# Meeting Phe16: a helical minibinder on a hemerythrin-like domain

Let me begin with a phenylalanine. It lies near the front of the target's chain, a broad greasy ring with acidic residues for neighbors, and any binder landing here has to deal with both. The target is the hemerythrin-like domain-containing protein from Rubripirellula. Hemerythrin-like domains are helical bundles, best known for holding iron.

Target sequence: MAVISTATAKTVNPAFLQEIKDSNPDLWTVAENLRRAYRADGEPTEVLRRLTRLLNDLRDALSLQFSLEESYGYIAVPEPHNEAFSDLAIKVAAEHGTLYLMISDLAEQAEELQYRGVQNDHLCRLIEQTRQFDRLWCEHERLEADMIDQSFDSINR

The binder is a 74-residue minibinder with three helices.

Starting design: SSLEMIRRLLESLSPESIYELIDQAEEAGEGQEERARRYNMSRKSVKKMYKIFRRIKKIVIELAKEIFEERRRR

Predicted starting complex, target first:
């Protein structure tokens, strides 16, 4: 009888994950522009127009980034060498779906607000939710950077 | 550099493990349509994904060939 192996553990290929991040510089440019846009004071209609464009651009860039990272940055393995690291990699990779849904929802909200006409209360809420998304995404990126460093340390031993 | 780090990774692996990494890269290409649909990727983004994917795969294969050749000379 053939043994069927179902891999439930993950690890990280640190060189591939880092190369993928280096291969998408437009993502980091869009992120910086988005931060400037939601921090700036300005005429509400103009602020909303900039946010809508940048949220759509960020969603598209993250779609590419997350697809590449799941393809090459994260590796399914039958047996983890480090159970805690595997649990972390599974959790962090799973955050891609949540983050994608959040940015998609923000982009949709921004477009709807433009269509209906900007209202200051709704714009402020959009800005606050964008700031919250940015905080969660930055933490996600920090965790991936830490996993890259830990994986390199393991290889160099 | 990323290239140096990939080389060091591959140099630490058995031939079986190097082939496994290459196989996983090929299998990722088989799942690209599902990932594109999951993230609602535009056609332009899908083309860029394939270009980046091919470049990384080429790097890994060429480095593996170099490593196998060096091992054979020893």
């Amino acid at each position: 009888m053939a043994v069927i192996s179902t891999a439930t553990a993950k690890t990280v290929n640190p060189a591939f994950l880092q190369e993928i991040k280096d291969s998408n510089p437009d993502l980091w440019t869009v992120a910086e522009n988005l931060r400037r846009a939601y921090r700036a004071d300005g005429e509400p209609t103009e602020v909303l127009r900039r946010l809508t464009r940048l949220l759509n651009d960020l969603r598209d860039a993250l779609s590419l980034q997350f697809s590449l990272e799941e393809s090459y940055g994260y590796i399914a393995v039958p047996e983890p060498h480090n159970e805690a690291f595997s649990d972390l990699a599974i959790k962090v990779a799973a955050e891609h779906g949540t983050l994608y849904l959040m940015i998609s929802d923000l982009a949709e909200q921004a477009e709807e607000l433009q269509y209906r006409g900007v209202q200051n209360d709704h714009l402020c809420r959009l800005i606050e939710q964008t700031r919250q998304f940015d905080r969660l995404w930055c933490e996600h990126e920090r965790l991936e950077a830490d996993m890259i460093d830990q994986s390199f340390d393991s290889i160099n031993r | 550099s990323s290239l140096e780090m990939i080389r060091r990774l591959l140099e630490s692996l058995s031939p079986e493990s190097i082939y496994e990494l290459i196989d996983q890269a090929e299998e990722a290409g088989e799942g690209q349509e599902e990932r594109a649909r999951r993230y609602n990727m535009s056609r332009k983004s899908v083309k860029k994904m394939y270009k980046i994917f091919r470049r990384i795969k080429k790097i890994v294969i060429e480095l593996a060939k170099e490593i196998f050749e060096e091992r054979r000379r020893r």

Everything here comes from computation: the structures are models, and each verdict reflects a predicted interface, not a measured affinity.

Our phenylalanine is the target's Phe16. In the starting model, Ile56 and Val60 on the binder's helix 3 cover it, while Arg55 beside them forms a salt bridge with the target's Glu19. Helix 1 lays Met5 and Ile6 on the target's Ala15. At the other end of the site, Tyr39 on helix 2 sits among the target's Ser63, Phe66, Ser67, Glu70 and Tyr100. This is our first working design, and each trial changes the best one so far.

## Trial 1: Y39H/F53M/K57R

We start with three mutations together: Y39H on helix 2, and F53M and K57R on helix 3. The set is disfavored by the calculation, plainly though not drastically, so the working design stands.

In that design, Tyr39 packs against five target residues, hydrogen-bonds to Glu70, and uses its backbone to bond to Ser63 and Tyr100. Phe53 rests on the target's Tyr72, and Lys57 touches nothing steadily. The mutant has no reliably modelled placement, so its new contacts can't be read. Histidine's smaller ring may fill Tyr39's place less well, but the trial can't separate the three changes.

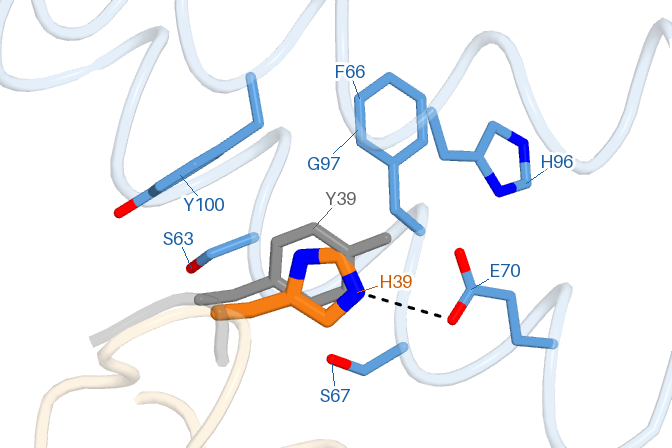
Close-up of Y39H, with the old side chain in gray, the new one in orange and target residues, including Ser63, Glu70 and Tyr100, in blue. Here and below, any dashes link polar atoms that lie close in one sampled model; some don't hold up in repeat predictions, and the text doesn't count them.

## Trial 2: R8Q/R55V/V60S

Next come R8Q on helix 1 and R55V with V60S on helix 3. Predicted affinity falls sharply, and we keep what we had.

Before the change, Arg8 hydrogen-bonds to the target's Asn156, Arg55 pairs with Glu19 and also bonds to Ser23, and Val60 covers Phe16. Again the model finds no dependable pose for the mutant. A likely contributor is charge: valine cannot replace arginine's salt bridge to an acid. How much each mutation costs remains open.

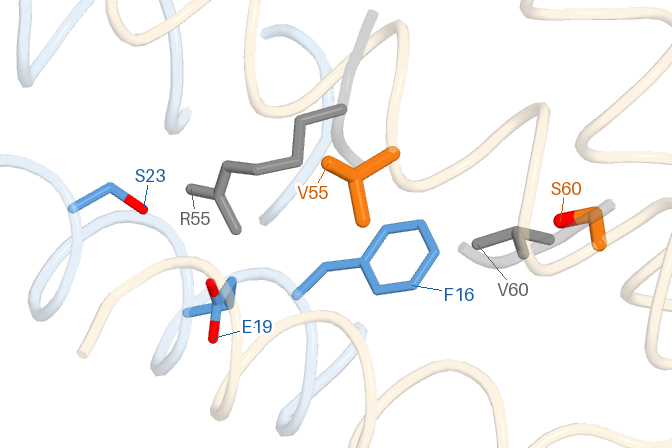
Close-up of R55V and V60S, the variant laid onto the earlier design's pose, with the target's Phe16, Glu19 and Ser23.

## Trial 3: S2Q/Q24V/V60Y

Here the mutations are S2Q at the start of helix 1, Q24V on helix 2 and V60Y on helix 3. The calculation disfavors them by a clear margin, and the working design does not change.

Ser2 had packed on and hydrogen-bonded to the target's Glu19; Gln2 leans on Asp22 instead. Gln24 had only brushed Ile75, and Val24 loses even that. Tyr60, though, keeps Phe16 covered and adds a side-chain hydrogen bond to that residue's backbone. Losing the Ser2 hydrogen bond may matter, yet the contacts don't fully account for the drop.

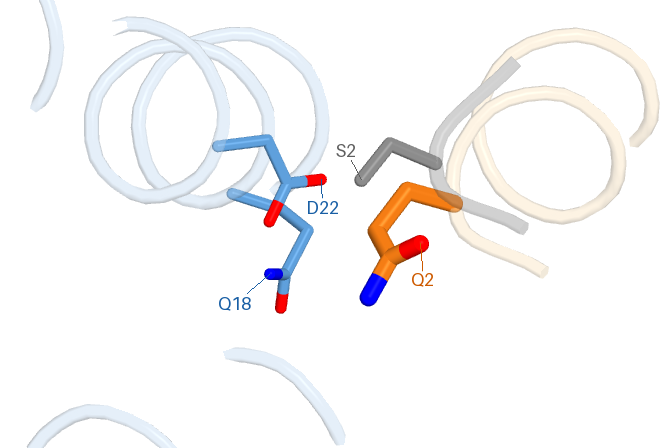
Close-up of S2Q, the old binder laid onto the new pose, with the target's Gln18 and Asp22.

## Trial 4: I6L/I52W/R55Y

This time we combine I6L on helix 1 with I52W and R55Y on helix 3. Predicted affinity holds about level, so nothing is carried forward.

Leu6 keeps Ala15 and reaches the target's Phe16 as well. Trp52 retains Ser23 and Leu68 while adding Glu19 and Ile20. Tyr55 gives up the salt bridge to Glu19 and the bond to Ser23, but packs on Glu19 and hydrogen-bonds to it. Elsewhere, the binder's Ser42 and Ser45 gain hydrogen bonds to Asp60, while Tyr39 loses its backbone bond to Ser63. Perhaps the extra packing offsets the lost charge pairing.

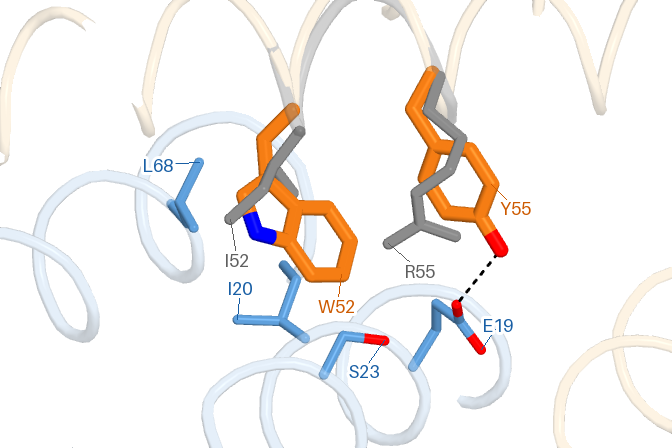
Close-up of I52W and R55Y, with the target's Glu19, Ile20, Ser23 and Leu68.

## Trial 5: I6V/R38L/Y39W

Now I6V on helix 1 joins R38L and Y39W, neighbors on helix 2. The trio is strongly disfavored by the calculation, and it is set aside.

The original Ile6 packs on the target's Ala15, Arg38 forms a salt bridge with Glu70, and Tyr39 hydrogen-bonds to that same acid. With no trustworthy pose for the mutant, we can't see what replaces them. Leucine carries no charge to offer Glu70, which probably hurts, though tryptophan at 39 may share the blame.

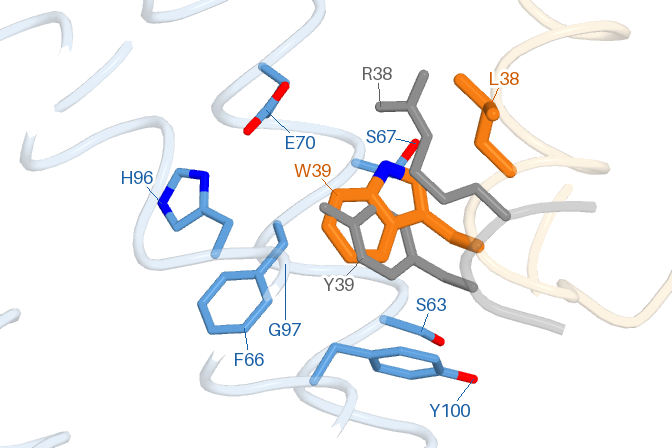
Close-up of Y39W and R38L, with target residues including Phe66, Glu70 and Tyr100.

## Trial 6: R8Q/A25L/I56L

R8Q returns, now with A25L on helix 2 and I56L on helix 3. Predicted affinity rises by a large step, and this triple mutant becomes the working design.

Gln8 keeps the hydrogen bond to the target's Asn156 and also packs on Phe152. Ala25 had barely met Tyr72; Leu25 packs on Phe16, Tyr72 and Ile75. Leu56 holds on to Phe16 and Glu19 and adds Tyr72. Around them, Met5 picks up Pro14, Leu9 picks up Val77 and Ser17 picks up Pro78, while Arg55 drops its bond to Ser23. More greasy surface against Phe16 and Tyr72 would fit the gain, but no single mutation can claim it.

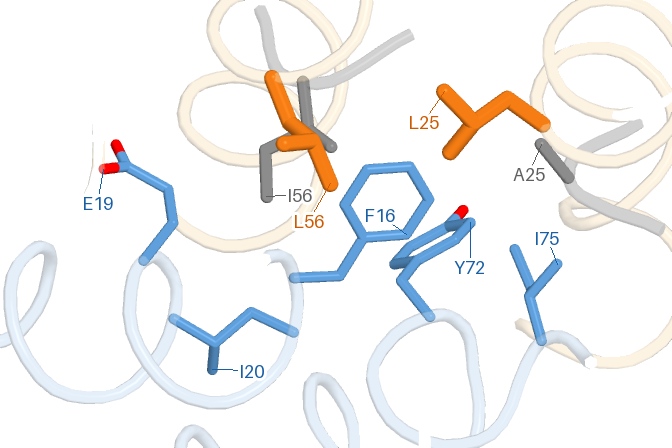
Close-up of I56L and A25L, with target residues including Phe16, Tyr72 and Ile75.

## Trial 7: A28L/Y39L/R55N

We change A28L and Y39L on helix 2 and R55N on helix 3. The calculation disfavors the combination heavily, and the working design survives intact.

Leu28 keeps Tyr72 and adds the target's Ile75. Leu39 retains Ser63 and its backbone bond to Tyr100, but loses Phe66, Ser67 and Glu70, including the hydrogen bond to that acid. Asn55 merely grazes Glu19, where Arg55 had a salt bridge. New hydrogen bonds from Ser42 and Ser45 to Asp60 don't rescue the result. The lost polar and charged contacts with the two glutamates are the likeliest reason.

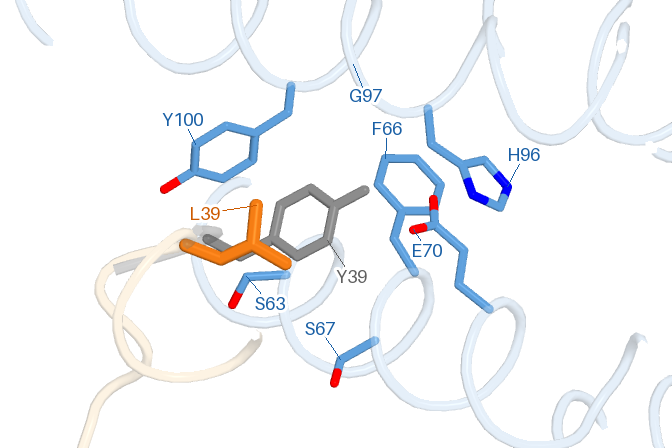
Close-up of Y39L, with target residues including Phe66, Ser67, Glu70 and Tyr100.

## Trial 8: E20M/Q24F/Q32N

All three mutations fall on helix 2: E20M, Q24F and Q32N. There is essentially no change in predicted affinity, and the working design carries on.

Glu20 had packed on the target's Pro78; Met20 finds no steady partner. Phe24 trades Ile75 for Tyr72, and Asn32 keeps its hydrogen bond to Tyr72 but not the packing. Three nearby contacts, from Leu9, Ser17 and Leu25, also disappear. On contacts alone we might expect a loss, so the level result isn't explained by them.

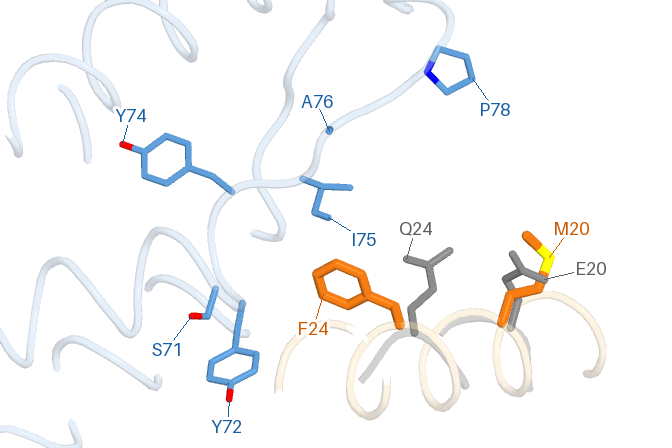
Close-up of Q24F and E20M, with target residues including Tyr72, Ile75 and Pro78.

## Trial 9: L9M

A single mutation now, L9M on helix 1. It is favored by the calculation, a plain gain, and Met9 enters the working design.

Leu9 packs on the target's Ala15, Val77 and Ile155. Met9 keeps the first two and swaps Ile155 for Phe16. Tyr39 loses its backbone bond to Ser63, evidently without cancelling the benefit. Methionine's long, flexible, greasy side chain probably suits Phe16, and here the credit belongs to one mutation.

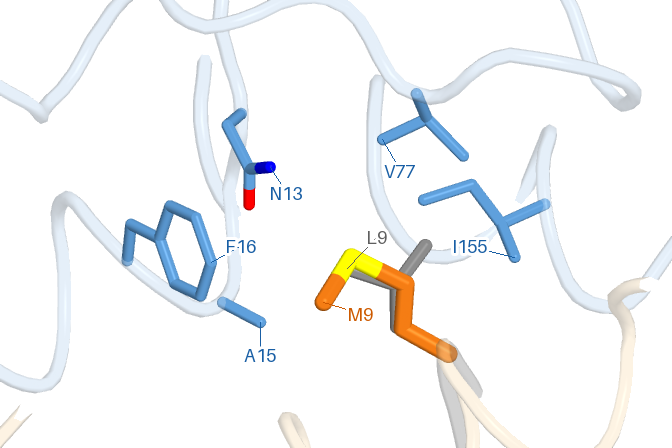
Close-up of L9M, with target residues including Ala15, Phe16, Val77 and Ile155.

## Trial 10: S17G

Another single mutation, S17G, sits on helix 2. Predicted affinity stays where it was, and Ser17 remains.

Ser17 packs on the target's Pro78 and hydrogen-bonds to Glu79; Gly17 only skims both. Tyr39 recovers its backbone bond to Ser63. That small polar contact at the edge seems to count for little in the prediction.

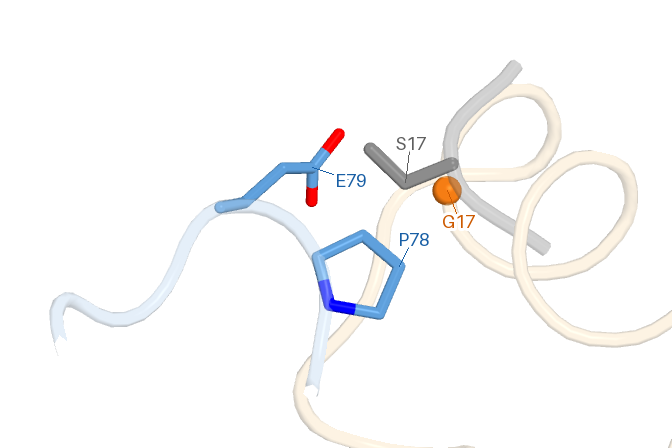
Close-up of S17G, with the target's Pro78 and Glu79.

## Trial 11: M9H/S12T/R55T

M9H and S12T on helix 1 go in with R55T on helix 3. The predicted affinity drops a long way, leaving the working design in place.

Met9 had covered Ala15, Phe16 and Val77; His9 only grazes Asn13 and Ala15. Position 12 is marginal before and after. Thr55 reaches nothing steadily, so the salt bridge to Glu19 is gone. Met5, Gln8 and Leu13 each lose a contact too, while Ile6 gains Phe16. Swapping a greasy side chain for a polar one beside Phe16 likely hurts, as may the lost charge pair.

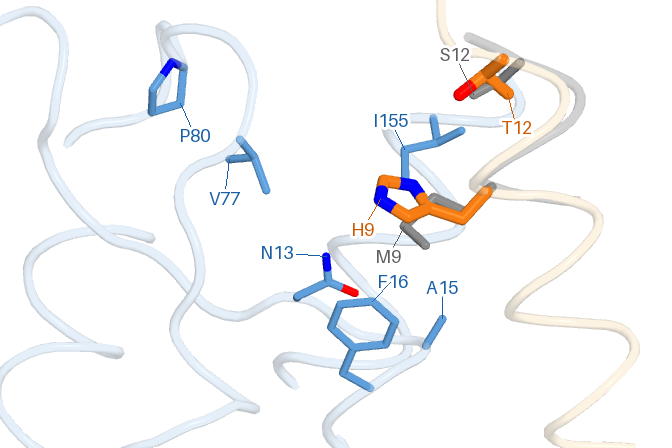
Close-up of M9H and S12T, with target residues including Ala15, Phe16, Val77 and Ile155.

## Trial 12: R35H/M41L/K57L

The next set is R35H on helix 2, M41L in the loop after it, and K57L on helix 3. Together they are favored by the calculation, clearly, and all three are carried forward.

Arg35 had packed only on the target's Glu70. His35 packs on Ser67, Glu70 and Ser71, hydrogen-bonds to Ser71, and adds a backbone bond to Ser67. Leu41 holds the same Ser63 and Leu64 as Met41 did, and position 57 touches nothing steadily either way. Tyr39 regains its backbone bond to Ser63 and meets His96. The richer contacts of His35 are the visible difference, though the trial doesn't isolate it.

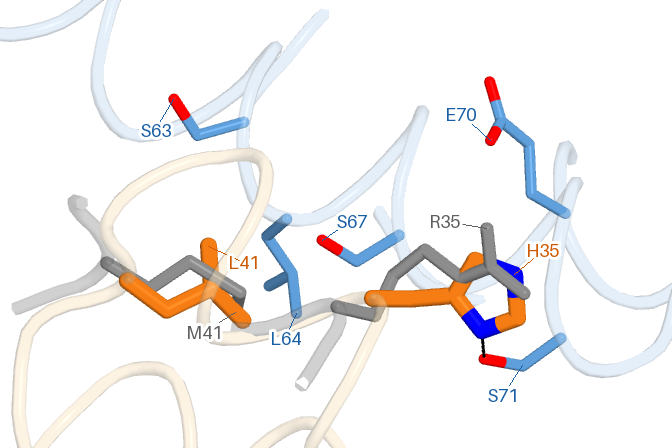
Close-up of R35H and M41L, with the target's Ser63, Leu64, Ser67, Glu70 and Ser71.

## Trial 13: F53G

F53G on helix 3 stands alone. Predicted affinity is essentially unmoved, and Phe53 stays.

Phe53 packs on the target's Tyr72, which Gly53 scarcely reaches. But Gln32 and Leu56 now pack on that tyrosine, and their cover may make up for the missing ring.

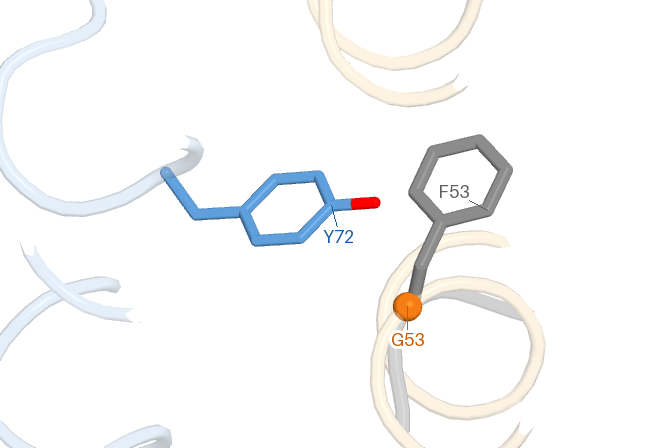
Close-up of F53G, with the target's Tyr72.

## Trial 14: L13H/N40Y/V60L

Two loop mutations, L13H and N40Y, meet V60L on helix 3. The calculation disfavors the group, plainly, and it goes no further.

His13 keeps the target's Pro78 but loses Glu79. Tyr40 now packs on Tyr100, and Leu60 covers Phe16 just as Val60 did. Meanwhile Tyr39 loses His96 and its backbone bond to Tyr100, and Ser17 loses its bond to Glu79. Crowding from the larger Tyr40 might disturb Tyr39, but that is only a guess.

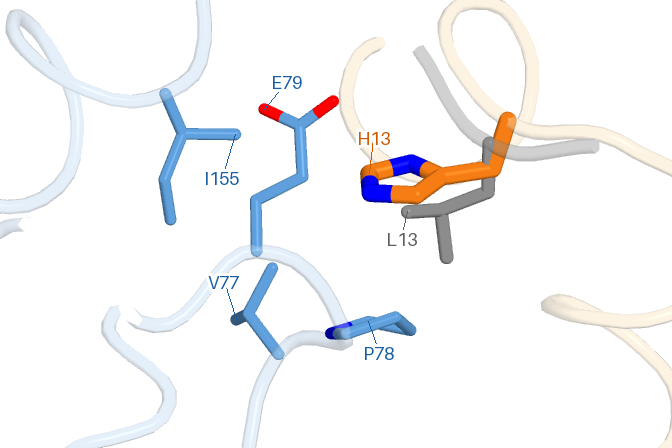
Close-up of L13H, with the target's Val77, Pro78, Glu79 and Ile155.

## Trial 15: M49N

On helix 3 we try M49N by itself. The prediction barely registers it, so Met49 is retained.

Met49 packs on the target's Leu64, Ser67 and Leu68. Asn49 keeps both leucines and hydrogen-bonds to Ser67 and Tyr72, while His35 loses its backbone bond to Ser67. New polar contacts may balance the lost greasy ones.

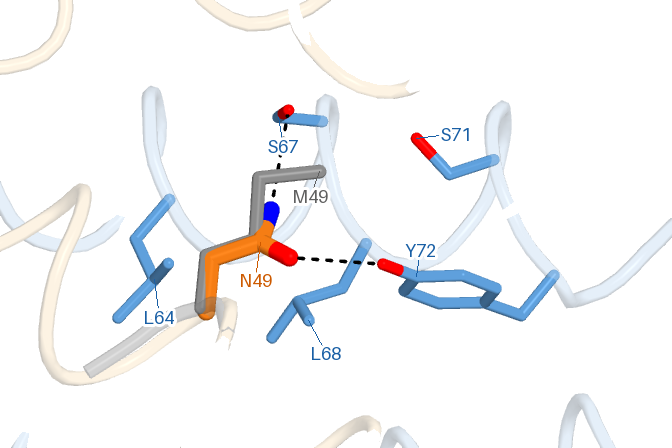
Close-up of M49N, with target residues including Leu64, Ser67, Leu68 and Tyr72.

## Trial 16: A28W

A28W puts the largest side chain in place of one of the smallest, on helix 2. Predicted affinity falls steeply, and Ala28 keeps its place.

Ala28 nestles against the target's Tyr72 and Ile75. Trp28 packs on Ser71, Tyr74 and Ile75 but no longer on Tyr72, and Met49 loses Ser67. Size is the probable problem: there seems to be little room here for a bulky ring.

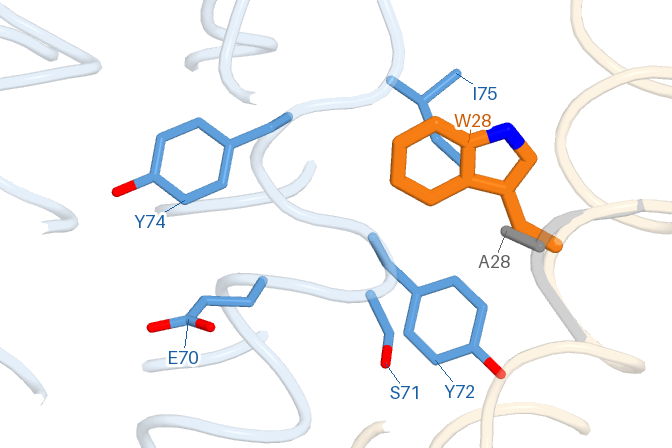
Close-up of A28W, with target residues including Ser71, Tyr72, Tyr74 and Ile75.

## Trial 17: Q8D

Finally, Q8D on helix 1. The calculation is indifferent, and Gln8 stays.

Asp8 still packs on the target's Phe152 but gives up the hydrogen bond to Asn156. That bond, it appears, adds little to the prediction.

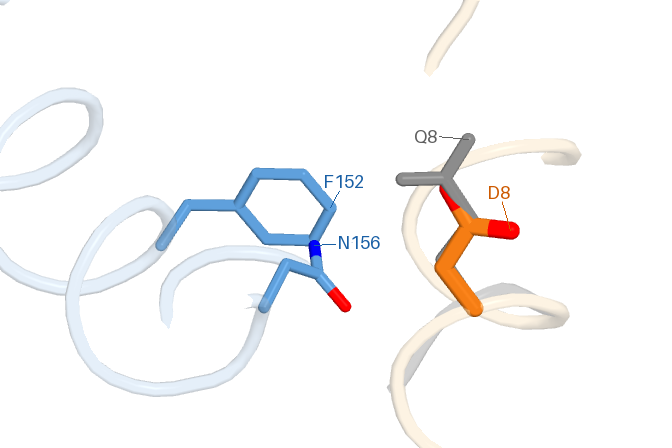
Close-up of Q8D, with the target's Phe152 and Asn156.

## The design we end with

The best design is the one from trial 12, carrying R8Q, L9M, A25L, R35H, M41L, I56L and K57L. Its interface is confidently modelled, and its predicted affinity is far above the start's.

Final design: SSLEMIRQMLESLSPESIYELIDQLEEAGEGQEEHARRYNLSRKSVKKMYKIFRRLLKIVIELAKEIFEERRRR

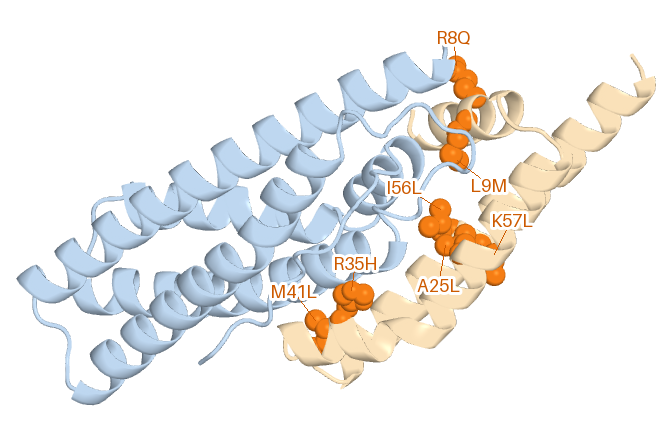
The whole final complex, target in pale blue and binder in pale orange, with side chains that differ from the start shown as orange spheres.

## What this target wants from a binder

Around the target's Phe16, the predictions favor greasy side chains. Methionine at binder position 9 has the cleanest support; leucines at 25 and 56 arrived together in the largest gain, so their shares are unknown. Valine at 60 covers Phe16 too, and no replacement tried there came out ahead, always in mixed company.

Around the target's Glu70, the favored pattern is Tyr39 with Arg38 beside it. Histidine, tryptophan and leucine at 39 all appeared in losing sets, though never alone. His35 suits the neighboring serines in the model, with the credit shared.

At the target's Glu19, arginine at 55 is the safe choice. Valine, asparagine and threonine all sat in heavily disfavored combinations, while tyrosine, which kept a hydrogen bond, sat in a neutral one.

Keep position 28 small: tryptophan alone is strongly disfavored. Positions 8, 17, 49 and 53 look tolerant of the single changes tried. Above all, the predictions advise against polar side chains facing Phe16, uncharged stand-ins that abandon the target's acids, and bulk where helix 2 runs close to Tyr72.